# A nanobody against RuvC, change by change

The starting design was a nanobody (VHH) modelled with its three CDR loops against RuvC, a crossover junction endodeoxyribonuclease from Verrucomicrobiota. Nothing here was made or tested in a laboratory: all structures and binding effects are computed predictions.

Target sequence: MSFSLKKERFNGVVLGIDPSLRGTGLSVLSIDRGEPKLLFSTTLRNPQSLSFFDCLKNIIQGVQSALSQYPIDVAAIEQTIYVQNFQTAQTLGMVRGAILAVLVQRDLPIAEYSPLRVKQAVLGYGRASKQQIAKTLQQMLSLEESLPLDESDATAVALCRAFEK

Starting nanobody: QVQLQESGGGLVQAGGSLRLTCALSERTPSIHVMGWFRQPPGKEREFVASLDWKGDITHYTDSVKGRFTISRDNAENTLYLQMNSLKTEDTAVYYCAAGRGLQFFDADDVDYWGQGTQVTVSS

Computed backbone of the complex, before any changes:
Amino acid sequence: MSFSLKKERFNGVVLGIDPSLRGTGLSVLSIDRGEPKLLFSTTLRNPQSLSFFDCLKNIIQGVQSALSQYPIDVAAIEQTIYVQNFQTAQTLGMVRGAILAVLVQRDLPIAEYSPLRVKQAVLGYGRASKQQIAKTLQQMLSLEESLPLDESDATAVALCRAFEK
Amino acid sequence: QVQLQESGGGLVQAGGSLRLTCALSERTPSIHVMGWFRQPPGKEREFVASLDWKGDITHYTDSVKGRFTISRDNAENTLYLQMNSLKTEDTAVYYCAAGRGLQFFDADDVDYWGQGTQVTVSS
Repeated sequence: MSFSLKKERFNGVVLGIDPSLRGTGLSVLSIDRGEPKLLFSTTLRNPQSLSFFDCLKNIIQGVQSALSQYPIDVAAIEQTIYVQNFQTAQTLGMVRGAILAVLVQRDLPIAEYSPLRVKQAVLGYGRASKQQIAKTLQQMLSLEESLPLDESDATAVALCRAFEK
Repeated sequence: QVQLQESGGGLVQAGGSLRLTCALSERTPSIHVMGWFRQPPGKEREFVASLDWKGDITHYTDSVKGRFTISRDNAENTLYLQMNSLKTEDTAVYYCAAGRGLQFFDADDVDYWGQGTQVTVSS
């Protein structure tokens, strides 16, 4: 079907990342000729009893594990959303920084997307609930059940990369 | 069907060593982490150690660090727990565990359990 596209579509394996101290979402999406297939998703959870540094250690190790277990070609990561609490914003920035450090040391290409861009990529407009995104992804990827929200968010980020270039 | 079979449990004196073995009936690509949990008498099942199946990333609960070592066979179908400097508080039923996620914190993270093997450490 040659009706529309003048630009080449991405082909490869994307690691989608939705940073969070207690529930970082990871998604591994295979893209072939614009056709996405979910290979794996998980939430890197950290119980409330863990120190901040132990949480970072677990997040770093989870990202490293995903990179070792799948042939990732590019990472797609969500940008930090504005939060009113200064400590929460600072914490999320440090979590994101730790993840980026792992990716940079691997010389992995990194794409960053705003939450608005992510919602637009999945639903065609930027004012969608997380539940609406999860339902759309379930249908798009033919999943038997909807993904947990952190994994849904990570998958949506990965799809942003699939729709570029 | 994934099945896990533990062996190597038994009675040992405090200060002694024991090596647990877990045979995996077949490896599937969906298993990302394996490990050991234990259930002390009258208590809930608790995390002991885990190993990222491909990346050699290991985790240990604090009470066993420096004494226990988790490892796997080069054939990738066998998991080991080397237990050194055993204490009476290590007495428990030890369970092999496998998961499809990337982490083990508690029993809810486990997708496949073994039958359990008793370890008793006498004073």

Numbering is sequential along each chain, without an antibody numbering scheme. The nanobody covered a target helix, including N58 to Q69, and a neighbouring strand, including F40 to R45. CDR1 met the end of the helix through H32, while CDR2 lay along it with D52, K54, I57 and H59. In CDR3, L102 sat between helix and strand, Q103 hydrogen-bonded to the backbone of target R45, F105 lay beside that arginine, and D106 and D109 formed salt bridges with it.

Each step changed the nanobody and was compared with the best design so far.

## Polar contacts on the helix and strand

Step 1, H32→R + D109→Q, was predicted to be strongly deleterious. H32 had packed against target F40 and Q69, with hydrogen bonds to Y70 and, through the backbone, to Q69. A long, charged arginine may not suit a site occupied by a compact ring, and glutamine cannot preserve a salt bridge to target R45. The variant had no reliable binding pose, so there were no new contacts to inspect.

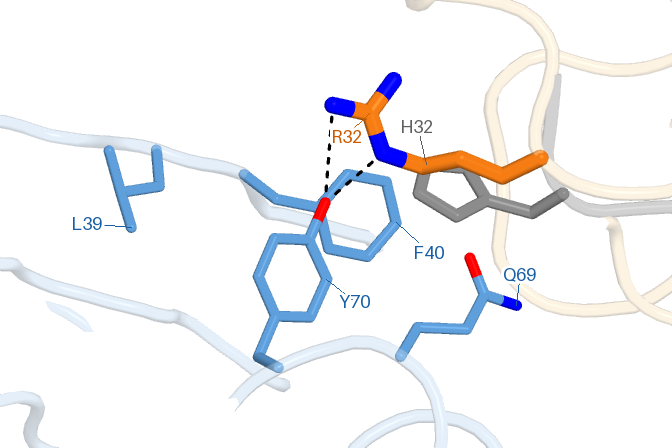
H32→R near target F40, Q69 and Y70, with the old side chain in gray, the new one in orange and target residues in blue. In every panel, a dashed line is a polar contact in that particular model; some don't hold up in repeat predictions, and the text doesn't count them.

In step 2, D52→Y + I57→F ranked far lower. D52 had hydrogen-bonded to target S65, and I57 had rested on Q61, Q64 and S65. The complex could no longer be modelled with confidence, perhaps because aromatic rings needed more room than CDR2 had against the helix.

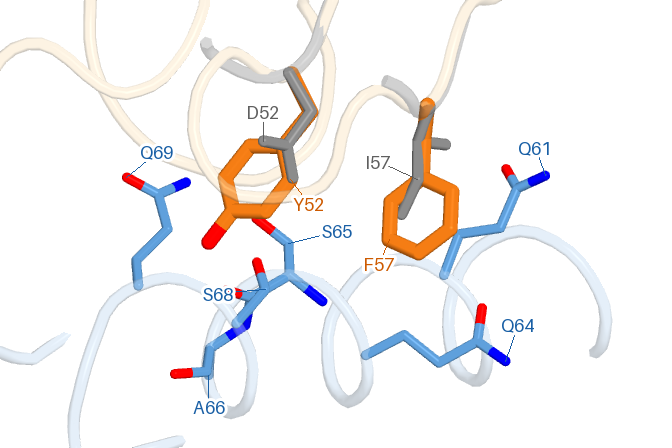
D52→Y + I57→F, laid onto the earlier pose, beside target Q61, Q64, S65 and Q69.

Step 3 tried D52→E + D109→E, which also ranked much lower. Both charges survived, but each side chain grew by one carbon, and the pose became uncertain. The contact with target S65, the one with R45, or both may have depended on aspartate's shorter reach.

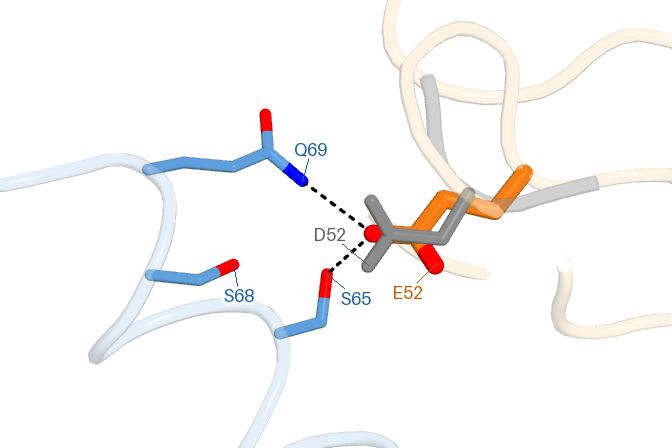
D52→E beside target S65, S68 and Q69.

## The groove and its rims

The prediction for step 4, L102→N + D109→Q, was sharply deleterious, with no dependable pose. L102 had filled a groove lined by target F40, T42 and L44 on the strand and G62, S65 and A66 on the helix. Asparagine would put a polar amide in this fairly nonpolar space, although the removal of D109's charge could also explain the result.

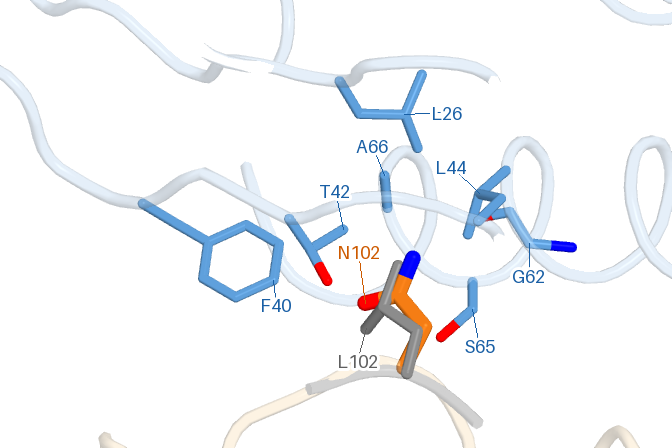
L102→N, laid onto the earlier pose, among target F40, T42, L44, S65 and A66.

G55→A + F105→H, step 5, ranked far below the best design so far. G55 in CDR2 had only grazed target S68, whereas F105 had packed against R45, P47, L50 and N58. No convincing pose emerged. Histidine may have been too polar for that patch, or the CDR2 turn may have needed glycine's flexibility.

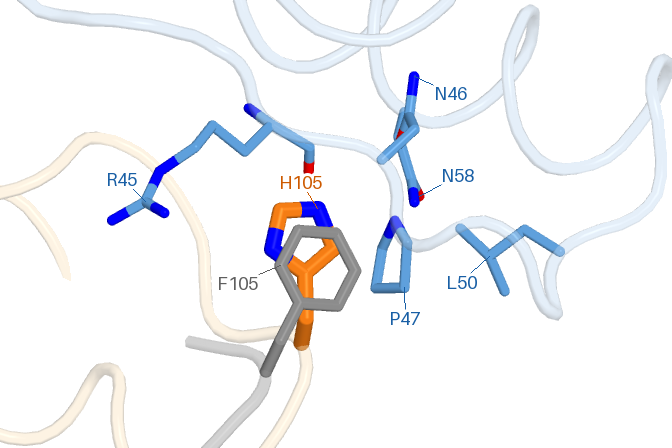
F105→H near target R45, P47, L50 and N58.

Step 6, K54→V + L102→F, was predicted to be highly deleterious and left the placement unresolved. Valine is probably too short to copy K54's packing on target Q69. Phenylalanine kept position 102 hydrophobic, but its broad, rigid ring may have fitted the groove poorly.

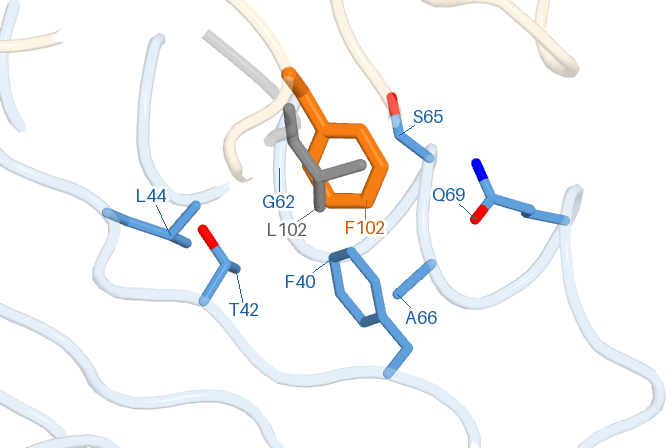
L102→F among target F40, T42, L44, S65 and A66.

With R100→S + D109→F in step 7, the design again ranked much lower and lacked a trustworthy pose. R100 in CDR3 had made only slight contact with target F40. Losing D109's salt bridge to R45 was the more obvious chemical cost, though R100 could have helped shape the loop.

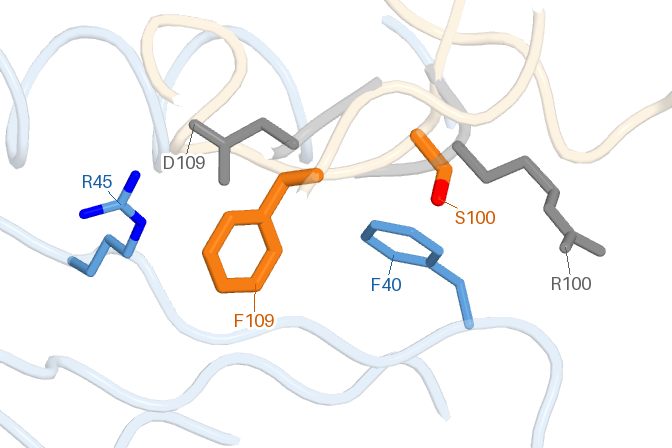
R100→S + D109→F, laid onto the earlier pose, near target F40 and R45.

## Along the face of the helix

Step 8, I57→N + F105→L, was predicted to be strongly beneficial and became the best design so far. N57 replaced isoleucine's packing on the helix with a hydrogen bond to the backbone of target Q64. L105 kept the contact with target N58 but gave up the ring's wider spread. Elsewhere, D52 gained packing on target S65 and Q69, and K54 gained a backbone hydrogen bond to Q69. A smaller nonpolar residue at 105 may have let CDR2 settle more closely, but this step could not separate the two changes.

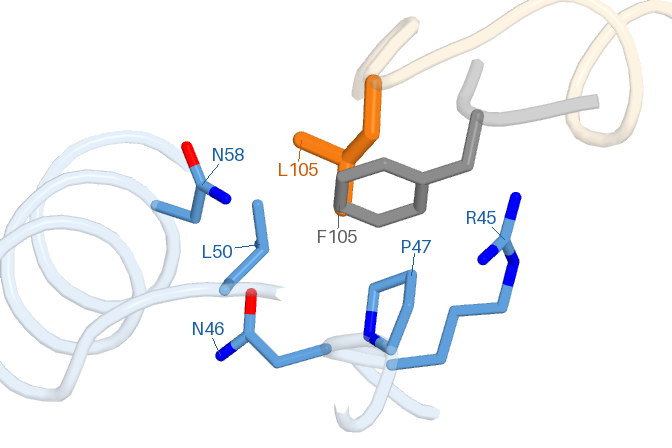
F105→L near target R45, P47, L50 and N58.

Built on that design, step 9's H59→G + G101→S ranked far lower, without a credible pose. Glycine removed the side chain that had packed on target Q61. G101 had merely brushed target T42, but it directly preceded L102, so serine may have disturbed how the loop entered the groove.

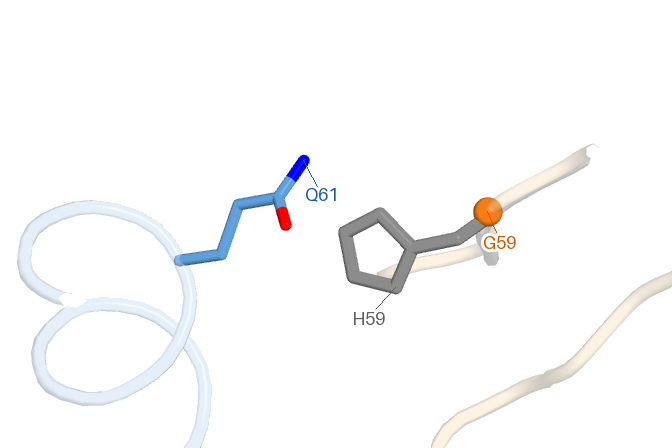
H59→G beside target Q61.

In step 10, N57→T + L102→I ranked lower. T57 lost the hydrogen bond to the backbone of target Q64 and made only a glancing contact with S68. I102 still packed on target F40, T42 and S65, but lost leucine's contact with A66 and its backbone hydrogen bond to S65. Isoleucine branches nearer the backbone, so the groove may have been sensitive to shape as well as hydrophobicity.

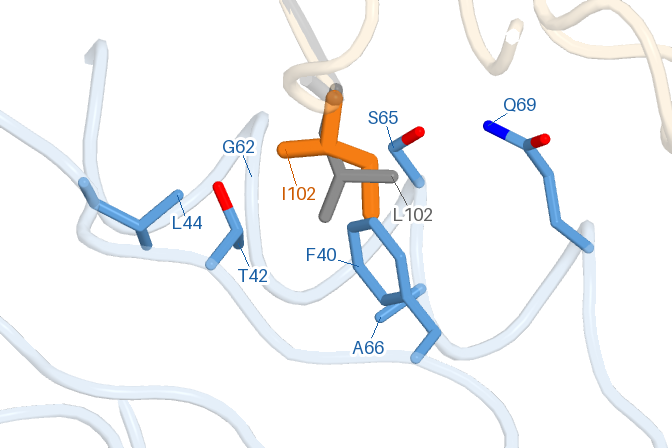
L102→I among target F40, T42, S65 and A66.

N57→I + G101→S, in step 11, was predicted to be markedly deleterious. I57 packed on target Q64 in place of the hydrogen bond, and S101 scarcely touched T42, like the glycine before it. Nanobody Q103 also lost a hydrogen bond it had been making to the backbone of target N58. These modest differences did not readily explain so large a drop.

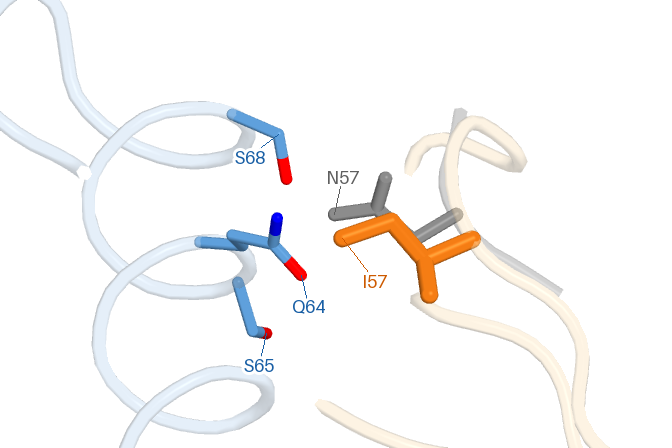
N57→I, from step 11, near target Q64, S65 and S68.

Step 12 combined N57→I + D108→K and ranked higher, becoming the best design so far. I57 again packed on target Q64. Q103 again lost its bond to target N58, but this time it regained packing on L44 and the hydrogen bond to the backbone of R45. Position 108 in CDR3 stayed at the fringe of R45, so direct contacts did not explain why a positive charge would help there. Because steps 11 and 12 shared N57→I, their contrast favored G101 with K108 over S101 with D108, without showing which position mattered more.

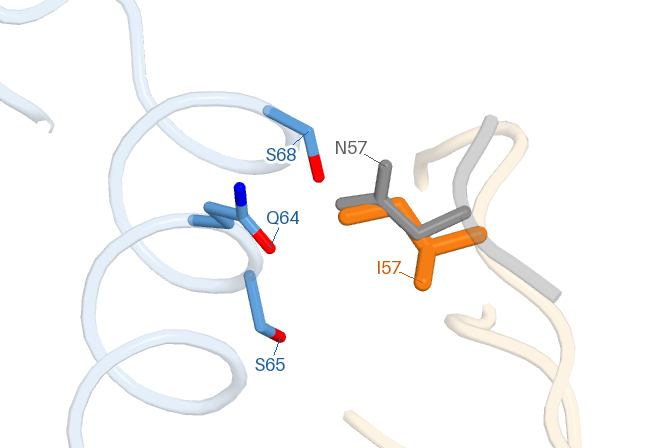
N57→I, from step 12, near target Q64, S65 and S68.

## The loop glycines and nearby side chains

Step 13 added G55→S + D109→I to that design and ranked far lower, with no reliable placement. G55 had lightly touched target S68 and Q69, and serine, like alanine earlier, may have strained the turn. Isoleucine at 109 offered no charge to pair with target R45.

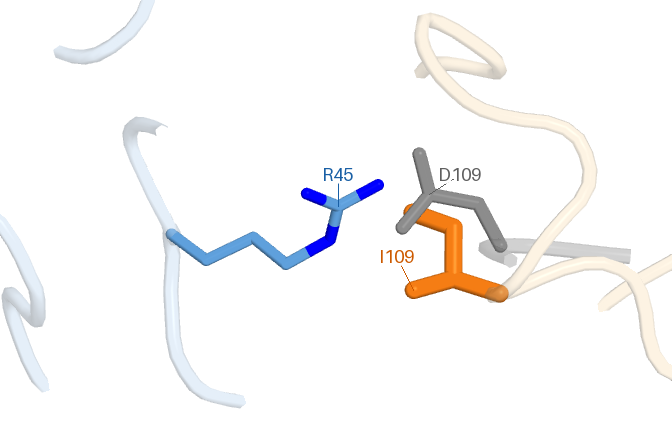
D109→I, laid onto the earlier pose, beside target R45.

For step 14, G101→K + D109→N, the predicted effect was severely deleterious and the pose doubtful. Lysine added a long side chain where glycine had skimmed target F40 and T42. Asparagine kept aspartate's size but not its charge, which was consistent with a need for the salt bridge to target R45, although the lysine could have been responsible.

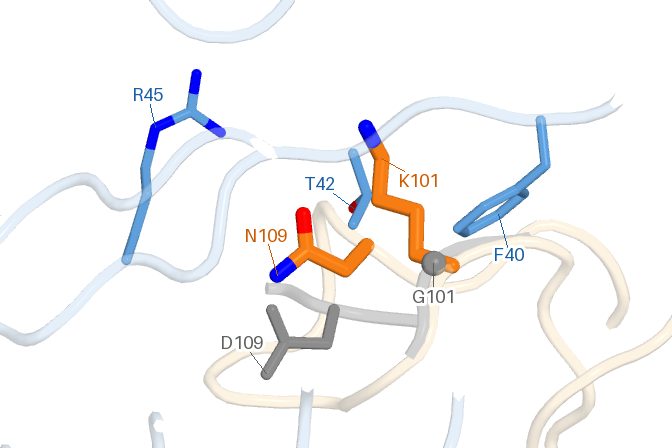
G101→K + D109→N near target F40, T42 and R45.

I57→M + L102→N ranked much lower in step 15, and the complex could not be placed confidently. Methionine substituted a more flexible chain for the isoleucine on target Q64. Asparagine again replaced the leucine against target F40, T42, S65 and A66. With D109 intact this time, the result added to the suspicion that the groove disfavored a polar residue.

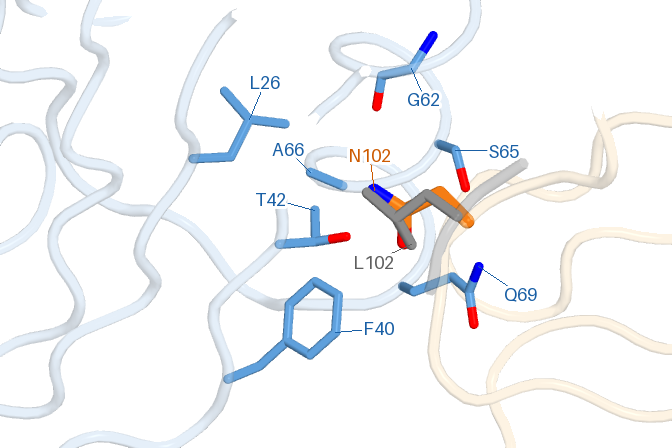
L102→N, laid onto the earlier pose, among target F40, T42, S65 and A66.

## The whole interface

The best design overall came from step 12. It ranked far higher than the start and had a confidently predicted interface.

Final nanobody: QVQLQESGGGLVQAGGSLRLTCALSERTPSIHVMGWFRQPPGKEREFVASLDWKGDITHYTDSVKGRFTISRDNAENTLYLQMNSLKTEDTAVYYCAAGRGLQFLDAKDVDYWGQGTQVTVSS

Position 57 had returned to isoleucine, so the net difference was F105→L + D108→K. The overall gain therefore did not require N57.

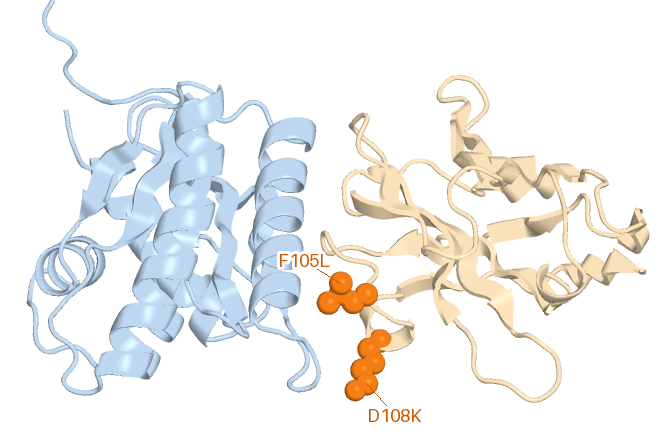
The final complex, with the target in pale blue, the nanobody in pale orange and the side chains that differ from the start as orange spheres.

For this target, the predictions favored a leucine at nanobody position 102, in the groove formed by target F40, T42, S65 and A66. Around target R45, they favored aspartates at 106 and 109 for salt bridges, Q103 for a backbone hydrogen bond, and L105 packing on R45 and N58, with K108 at the periphery. On the helix, the best design kept H32 by target Q69 and Y70, a short D52 hydrogen-bonding to S65, S68 and Q69, K54 on Q69, and H59 on Q61. Position 57, by target Q64, accommodated either isoleucine or asparagine.

The predictions disfavored variants with polar, aromatic or differently branched residues at 102, aromatic rings at 52 and 57 together, replacements for the glycines at 55 and 101, and every substitute tried for D109, even glutamate. Since all changes came in pairs, these preferences remain inferences about each individual position.